# Design review: a nanobody against a Bacillota CoA binding domain protein

The starting design was a 113-residue nanobody, modelled against a CoA binding domain protein from Bacillota.

Starting design: QVQLQESGGGLVQAGGSLRLSCAASGNFNYKAASGWYRQAPGKEREFVAAILSGDILIYADSVKGRFTISRDNAKNTVYLQMNSLKPEDTAVYYCASDGWRYWGQGTQVTVSS

Target: MFANDILKNNQTFAVIGVSPDPEKYSYRIFKRLLENGYQTYGISPRYENIDGIPIYPDLSSVPAKIEVAVFVVNPKIGATYVTQCQEAGVQYLWMQPGTYDDALIDTLSQSQIPYVLDCILQRCPEK

A model of the two together, with the target as the first chain:
């Protein structure tokens, strides 16, 4: 399972841990996916919108079927979202650098959801 | 439909404590995220605290160590324990639930110096 194949074959992405701070990776990832034409939904309990775009506190509140969930939170917080991803029928998990430890990797392996450890910013060009 | 009702607000001196409650009625999904936002006059509504699935707690930096979110699933109620209150905590506090689909009417908290 290749990161590029995930980006080629899927349209609808959730970014878990979005921030309105332009210097944060989660903001840059969110904007990068939007700029590359993906239907991109931001997930955070901390914000109601970013740049006028609605933000959702969890996956169950998103008004679309999410195909790929991109994790941009620490492993402890990320672990709580794995169950939400299973319940929402997410097809792939995308783990950004710094978002996983050995315990979370074990959890991901048991979830039966395919996952990749990679960086959106390295795979999606700037526009 | 879910109806949320906040209670427990009021006037308190700095350094004091209040406990806010948010009672839910209707088809309440206590497994979905619940939380608290607040809005001071002339400011945008801001995040205070959330309780996620698995009882994972998230706090705004400005309230960490002073506020505690909890819930009682038997009573369909979410709480915000607010200790060491400061004048800058003065705001209308809103309960939100079911992934922020439902919001309460708000309860006023006023902290005098």
């Amino acid at each position: 399972m290749f990161a590029n194949d995930i980006l080629k074959n899927n349209q609808t992405f959730a970014v878990i841990g979005v921030s309105p701070d332009p210097e944060k990776y989660s903001y840059r990832i969110f904007k990068r996916l939007l700029e590359n034409g993906y239907q991109t939904y931001g997930i955070s309990p901390r914000y109601e919108n970013i740049d006028g775009i609605p933000i959702y506190p969890d996956l169950s509140s998103v008004p679309a079927k999410i195909e790929v969930a991109v994790f941009v939170v620490n492993p402890k917080i990320g672990a709580t979202y794995v169950t939400q991803c299973q319940e929402a029928g997410v097809q792939y998990l995308w783990m950004q650098p710094g978002t996983y430890d050995d315990a979370l990797i074990d959890t991901l392996s048991q979830s039966q959801i395919p996952y990749v450890l990679d960086c959106i910013l390295q795979r999606c060009p700037e526009k | 439909q879910v109806q949320l009702q906040e209670s427990g607000g009021g006037l308190v001196q700095a350094g004091g404590s209040l406990r806010l409650s948010c009672a839910a009625s209707g088809n309440f999904n206590y497994k979905a995220a619940s939380g608290w936002y607040r809005q001071a006059p002339g400011k945008e509504r801001e995040f205070v605290a959330a309780i996620l699935s698995g009882d994972i707690l998230i706090y705004a930096d400005s309230v960490k160590g002073r506020f505690t979110i909890s819930r009682d699933n038997a009573k369909n109620t979410v709480y915000l324990q607010m200790n060491s209150l400061k004048p800058e905590d003065t705001a209308v506090y809103y309960c939100a639930s079911d992934g922020w689909r439902y919001w309460g009417q708000g309860t006023q908290v006023t902290v005098s110096s």

Structures and outcomes alike were computed, not measured, with each effect inferred by comparing predicted interfaces. Numbering is sequential along each chain, not by an antibody scheme.

The nanobody's framework lay against a target loop: Y37 hydrogen-bonded to the backbone of target P45, F47 rested on target P45 and R46, and Y37, W103 and a salt-bridging R45 met target E48. In CDR3, W100 lay against target P45 and P57. CDR1's A33 hydrogen-bonded through its backbone to target D58, as CDR2's Y59 did to target R46, while binder I56 and I58 touched target T80 and I77, respectively.

## G99→W100 region: G99→Y and W100→F

Compared with the parent, here the starting design, the mutant carrying G99→Y and W100→F showed a loss of predicted affinity. It could not be placed reliably. Phenylalanine lacks the ring NH that W100 could offer the backbone of target P45, but either substitution may have been responsible.

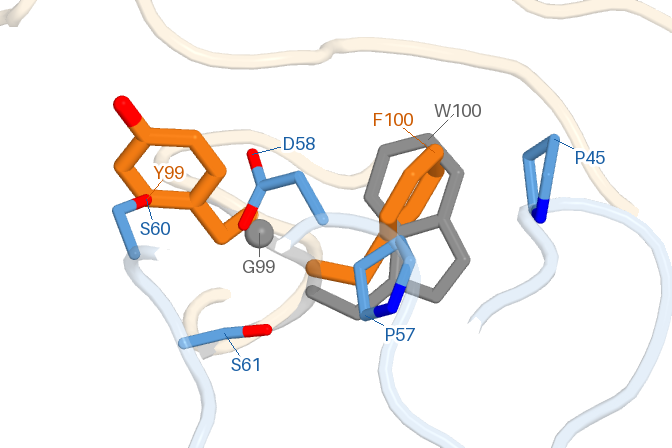
G99→Y and W100→F overlaid on the parent's pose, with old side chains gray, new ones orange and target P45, P57 and D58 blue. Only one of the repeated predictions is pictured each time, with dashes for its possible hydrogen bonds; the text counts only contacts that most of the models share.

## I56→P and G99→D

When I56→P and G99→D were applied, binding was predicted to weaken. No dependable pose emerged. Proline may have distorted the segment touching target T80, or aspartate may have been repelled by target D58, which G99 had grazed.

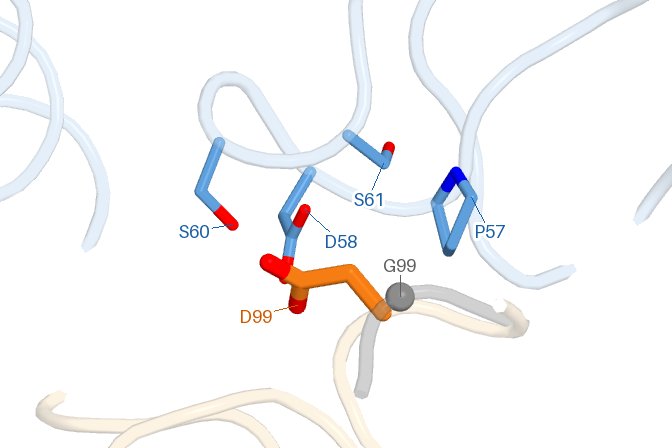
G99→D overlaid on the parent's pose, near target P57, D58 and S61.

## A33→H and W100→L

A33→H and W100→L left the nanobody a weaker predicted binder. Its position became uncertain. Leucine could not reproduce tryptophan's broad ring against target P45 and P57, although histidine's effect near target D58 was not tested separately.

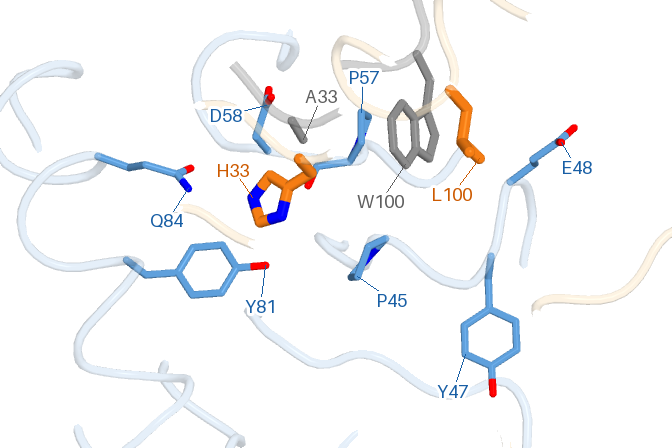
A33→H and W100→L with target P45, P57 and D58.

## I56→M and G99→Y

Relative to the parent, the mutant with I56→M and G99→Y lost predicted affinity. Its contacts could not be established. Tyrosine may have crowded target P57, D58 and S61, which even glycine had brushed, or methionine may have fitted target T80 less well.

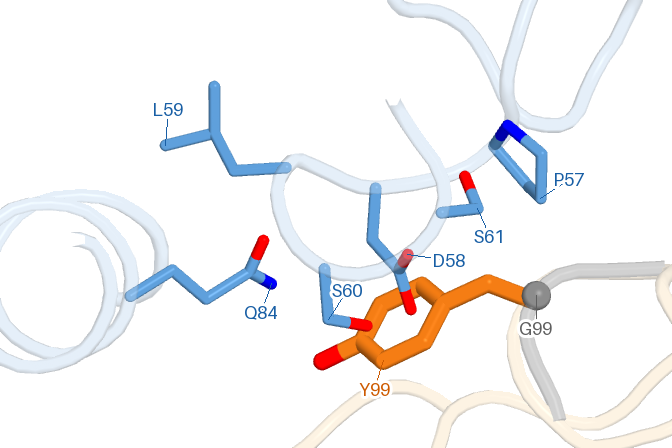
G99→Y overlaid on the parent's pose, near target P57, D58 and S61.

## A32→S and A33→W

With A32→S and A33→W, binding was expected to strengthen, and this mutant became the parent. Where alanine had offered a backbone hydrogen bond to target D58, W33 lay against target P45 and P57 and hydrogen-bonded to the latter's backbone. S32 made no consistent contact. Aromatic rings sit well on prolines, making tryptophan a plausible contributor, though it was never tested alone.

Elsewhere, binder L52 reached target T80 and binder R101 hydrogen-bonded to target S60. W100 replaced Y37 and W103 against target E48.

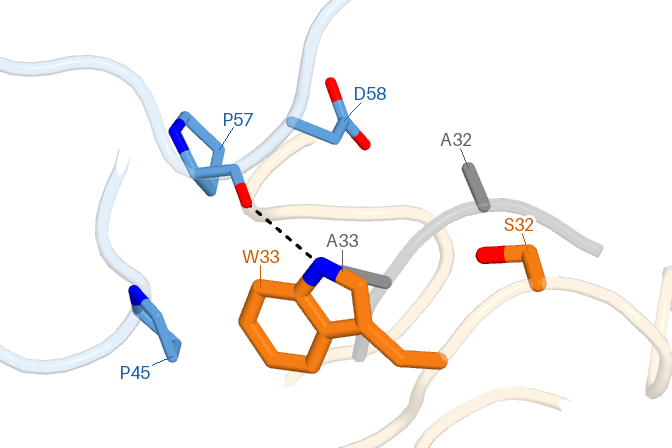
A32→S and A33→W with target P45, P57 and D58.

## I56→S and Y59→Q

I56→S and Y59→Q made for a much weaker predicted binder. No trustworthy pose was found. Small, polar serine probably surrendered isoleucine's contact with target K76 and T80. Y59 had bonded to target R46 through its backbone, which glutamine could in principle also do.

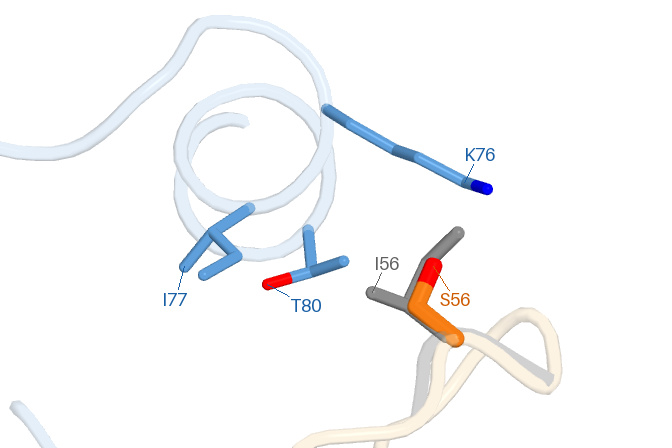
I56→S overlaid on the parent's pose, near target K76, I77 and T80.

## I58→Y

Against the parent, the I58→Y mutant showed a large loss of computed affinity. Isoleucine had nestled against target P45 and I77, whereas the mutant had no reliable placement. The site probably lacked room for a ring.

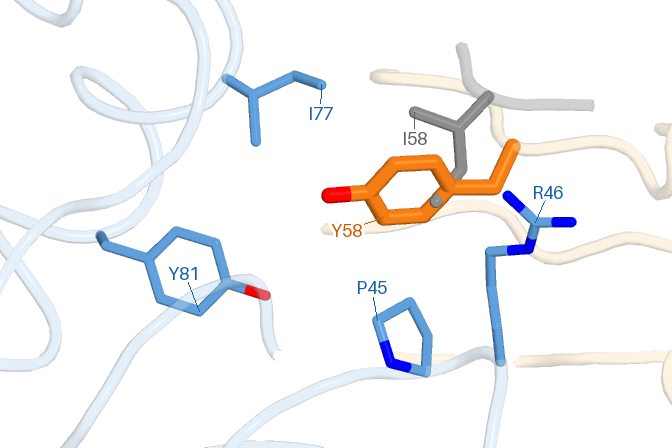
I58→Y with target P45, R46, I77 and Y81.

## Y30→S and Y59→D

When Y30→S and Y59→D were introduced, modelled binding strengthened, and both were carried forward. Position 30 had no lasting target contact before or after, and D59 kept the backbone hydrogen bond to target R46, so local contacts did not explain the gain.

Elsewhere, the backbone of binder K31 gained a hydrogen bond to target Q84, W33 gained one to target Y81, and Y37 returned to target E48. Binder I58 and W100 drew away from target I77 and E48, respectively.

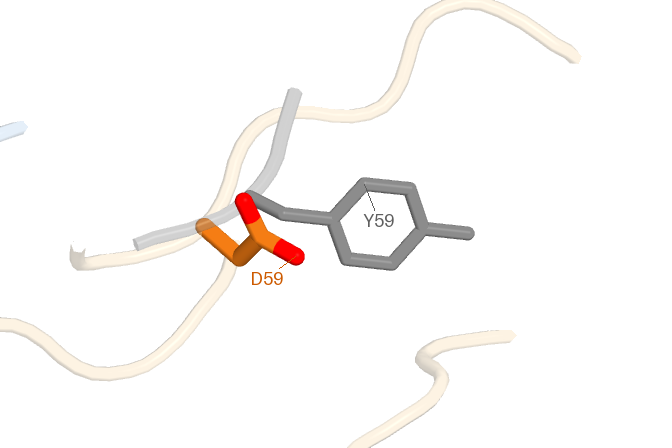
Y59→D, with no target residue near enough to be drawn.

## K31→Y and S32→G

K31→Y and S32→G left a far weaker binder in the prediction. The pose was unresolved. Tyrosine removed the charge behind K31's salt bridge to target E87, and glycine removed the hydroxyl that in this parent bonded to target D58. Either loss could have mattered.

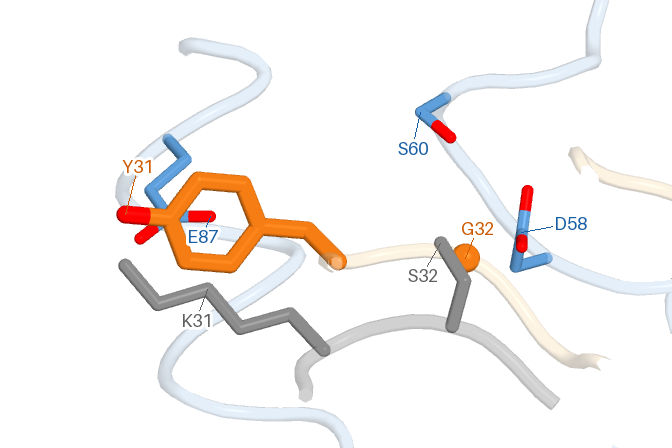
K31→Y and S32→G with target D58, S60 and E87.

## I58→V

Compared with the parent, the I58→V mutant had lower predicted affinity. Isoleucine had pressed against target P45 and R46, which the shorter valine only skimmed. That looser fit apparently outweighed a new hydrogen bond from the binder's W33 backbone to target D58.

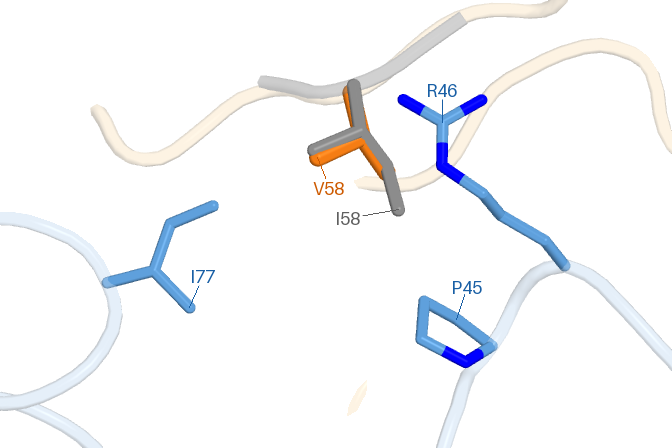
I58→V with target P45, R46 and I77.

## L52→I

With L52→I, binding was predicted to strengthen, giving a new parent. Both side chains rested on target T80, so the contacts did not explain the difference. Isoleucine, branching nearer the backbone, may have fitted more snugly.

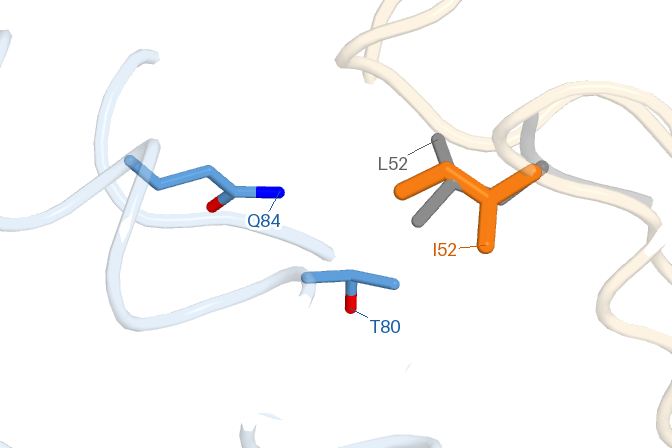
L52→I with target T80 and Q84.

## G99→I

G99→I made the nanobody a much weaker modelled binder. Glycine had sat just within reach of target P57, D58 and S61, and the mutant could not be positioned with confidence. Together with the tyrosine and aspartate mutants, this lone substitution suggested that the position needed glycine's small size or backbone freedom.

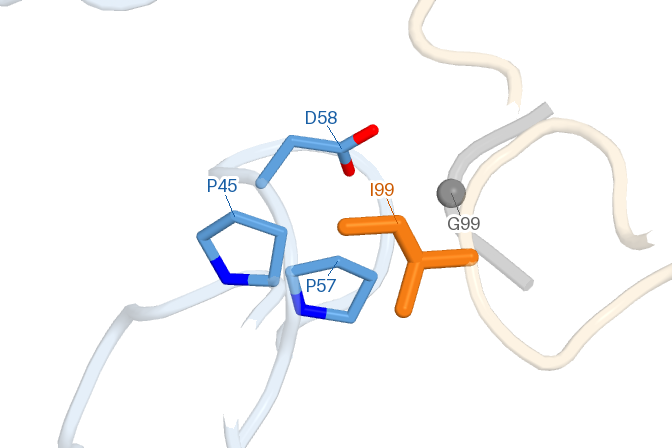
G99→I overlaid on the parent's pose, near target P45, P57 and D58.

## I58→V and D98→G

Relative to the parent, the mutant carrying I58→V and D98→G gained predicted affinity and replaced it. Valine again only skimmed target P45, R46 and I77, and G98 gave up aspartate's faint contact with target D58. The binder's W33 backbone bonded to that same D58, while I56 and W103 settled against target T80 and E48.

Removing a negative charge near target D58 may have helped. However, the parent had also acquired I52 since valine was tried alone, so D98→G was not isolated.

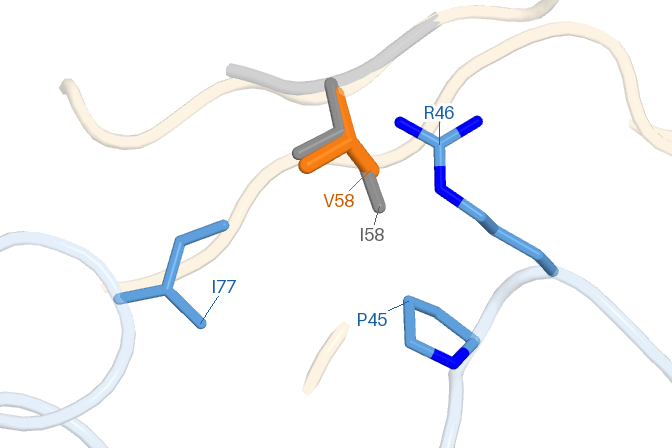
I58→V beside target P45, R46 and I77.

## I52→L

When I52→L was applied, computed binding weakened sharply. Leucine still touched target T80, while binder W103 left target E48 and binder S32 gained a hydrogen bond to target D58. These shifts hardly explained so large a drop, but isoleucine was now favored in two backgrounds.

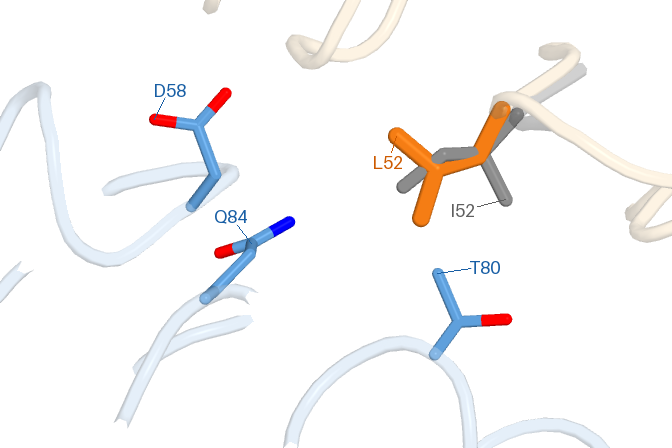
I52→L with target D58, T80 and Q84.

## S32→N and I52→N

S32→N and I52→N left the nanobody a weaker predicted binder. Where serine had made only glancing contacts, N32 leaned on target D58 and hydrogen-bonded to target S60. N52 stayed against target T80 and added a hydrogen bond, and I56 reached target I77. However, binder K31 lost its hold on target T83 and Q84. The new polar bonds perhaps repaid neither that loss nor the cost of shedding water.

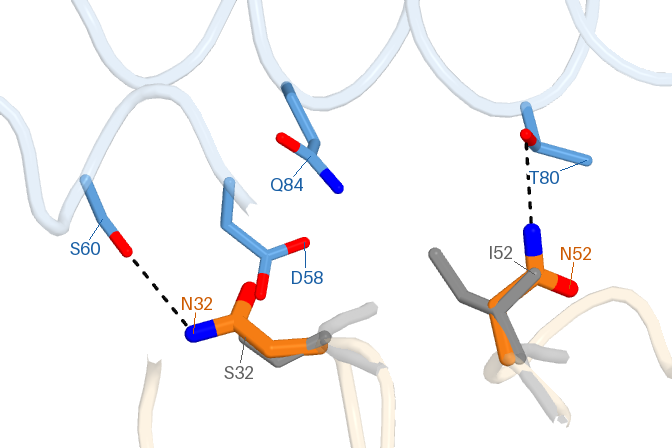
S32→N and I52→N with target D58, S60, T80 and Q84.

## K31→A and V58→Y

Compared with the parent, the mutant bearing K31→A and V58→Y showed a large loss of expected affinity. No credible pose remained. Alanine could not replace lysine's reach to target T83 or its salt bridge to target E87, but tyrosine at binder position 58 had already been very costly alone, leaving alanine's share unknown.

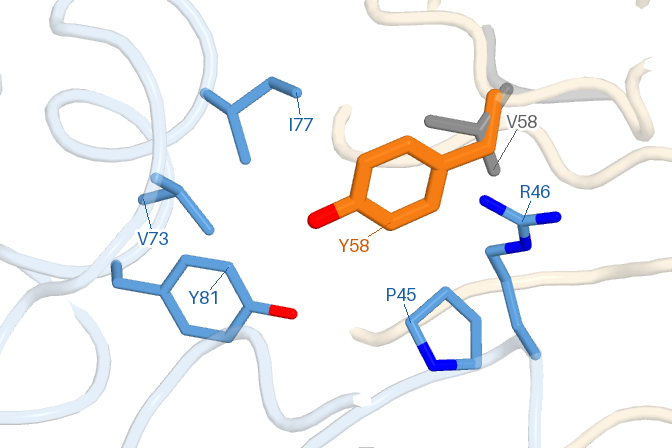
V58→Y with target P45, R46, I77 and Y81.

## The final design and what the predictions favored

The best design carried Y30→S, A32→S, A33→W, L52→I, I58→V, Y59→D and D98→G. It was predicted to bind far better than the start, with a confidently modelled interface.

Final design: QVQLQESGGGLVQAGGSLRLSCAASGNFNSKSWSGWYRQAPGKEREFVAAIISGDILVDADSVKGRFTISRDNAKNTVYLQMNSLKPEDTAVYYCASGGWRYWGQGTQVTVSS

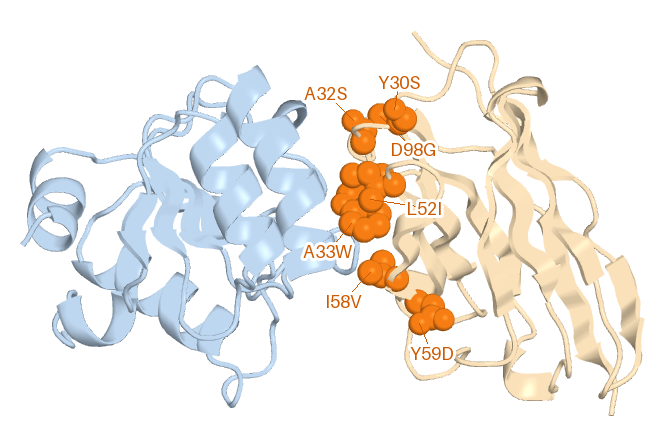
The final complex, with the target pale blue, the binder pale orange and side chains that differ from the start as orange spheres.

The predictions favored a binder with tryptophans at 33 and 100, covering target P45 and P57 and bonding to their backbones. They also favored lysine at 31 facing target E87, and isoleucines at 52 and 56 against target T80, although of these five positions only 52 was varied alone. Framework Y37, R45, F47 and W103 held the target's P45–E48 loop and were never substituted. Binder position 59 bonded to target R46 through its backbone and accepted aspartate.

Binder position 58 suited an aliphatic side chain, with valine succeeding only alongside I52 and G98. The changes to avoid were tyrosine at 58, leucine at 52 and replacing glycine at 99. Extra hydrogen bonds alone did not ensure stronger predicted binding.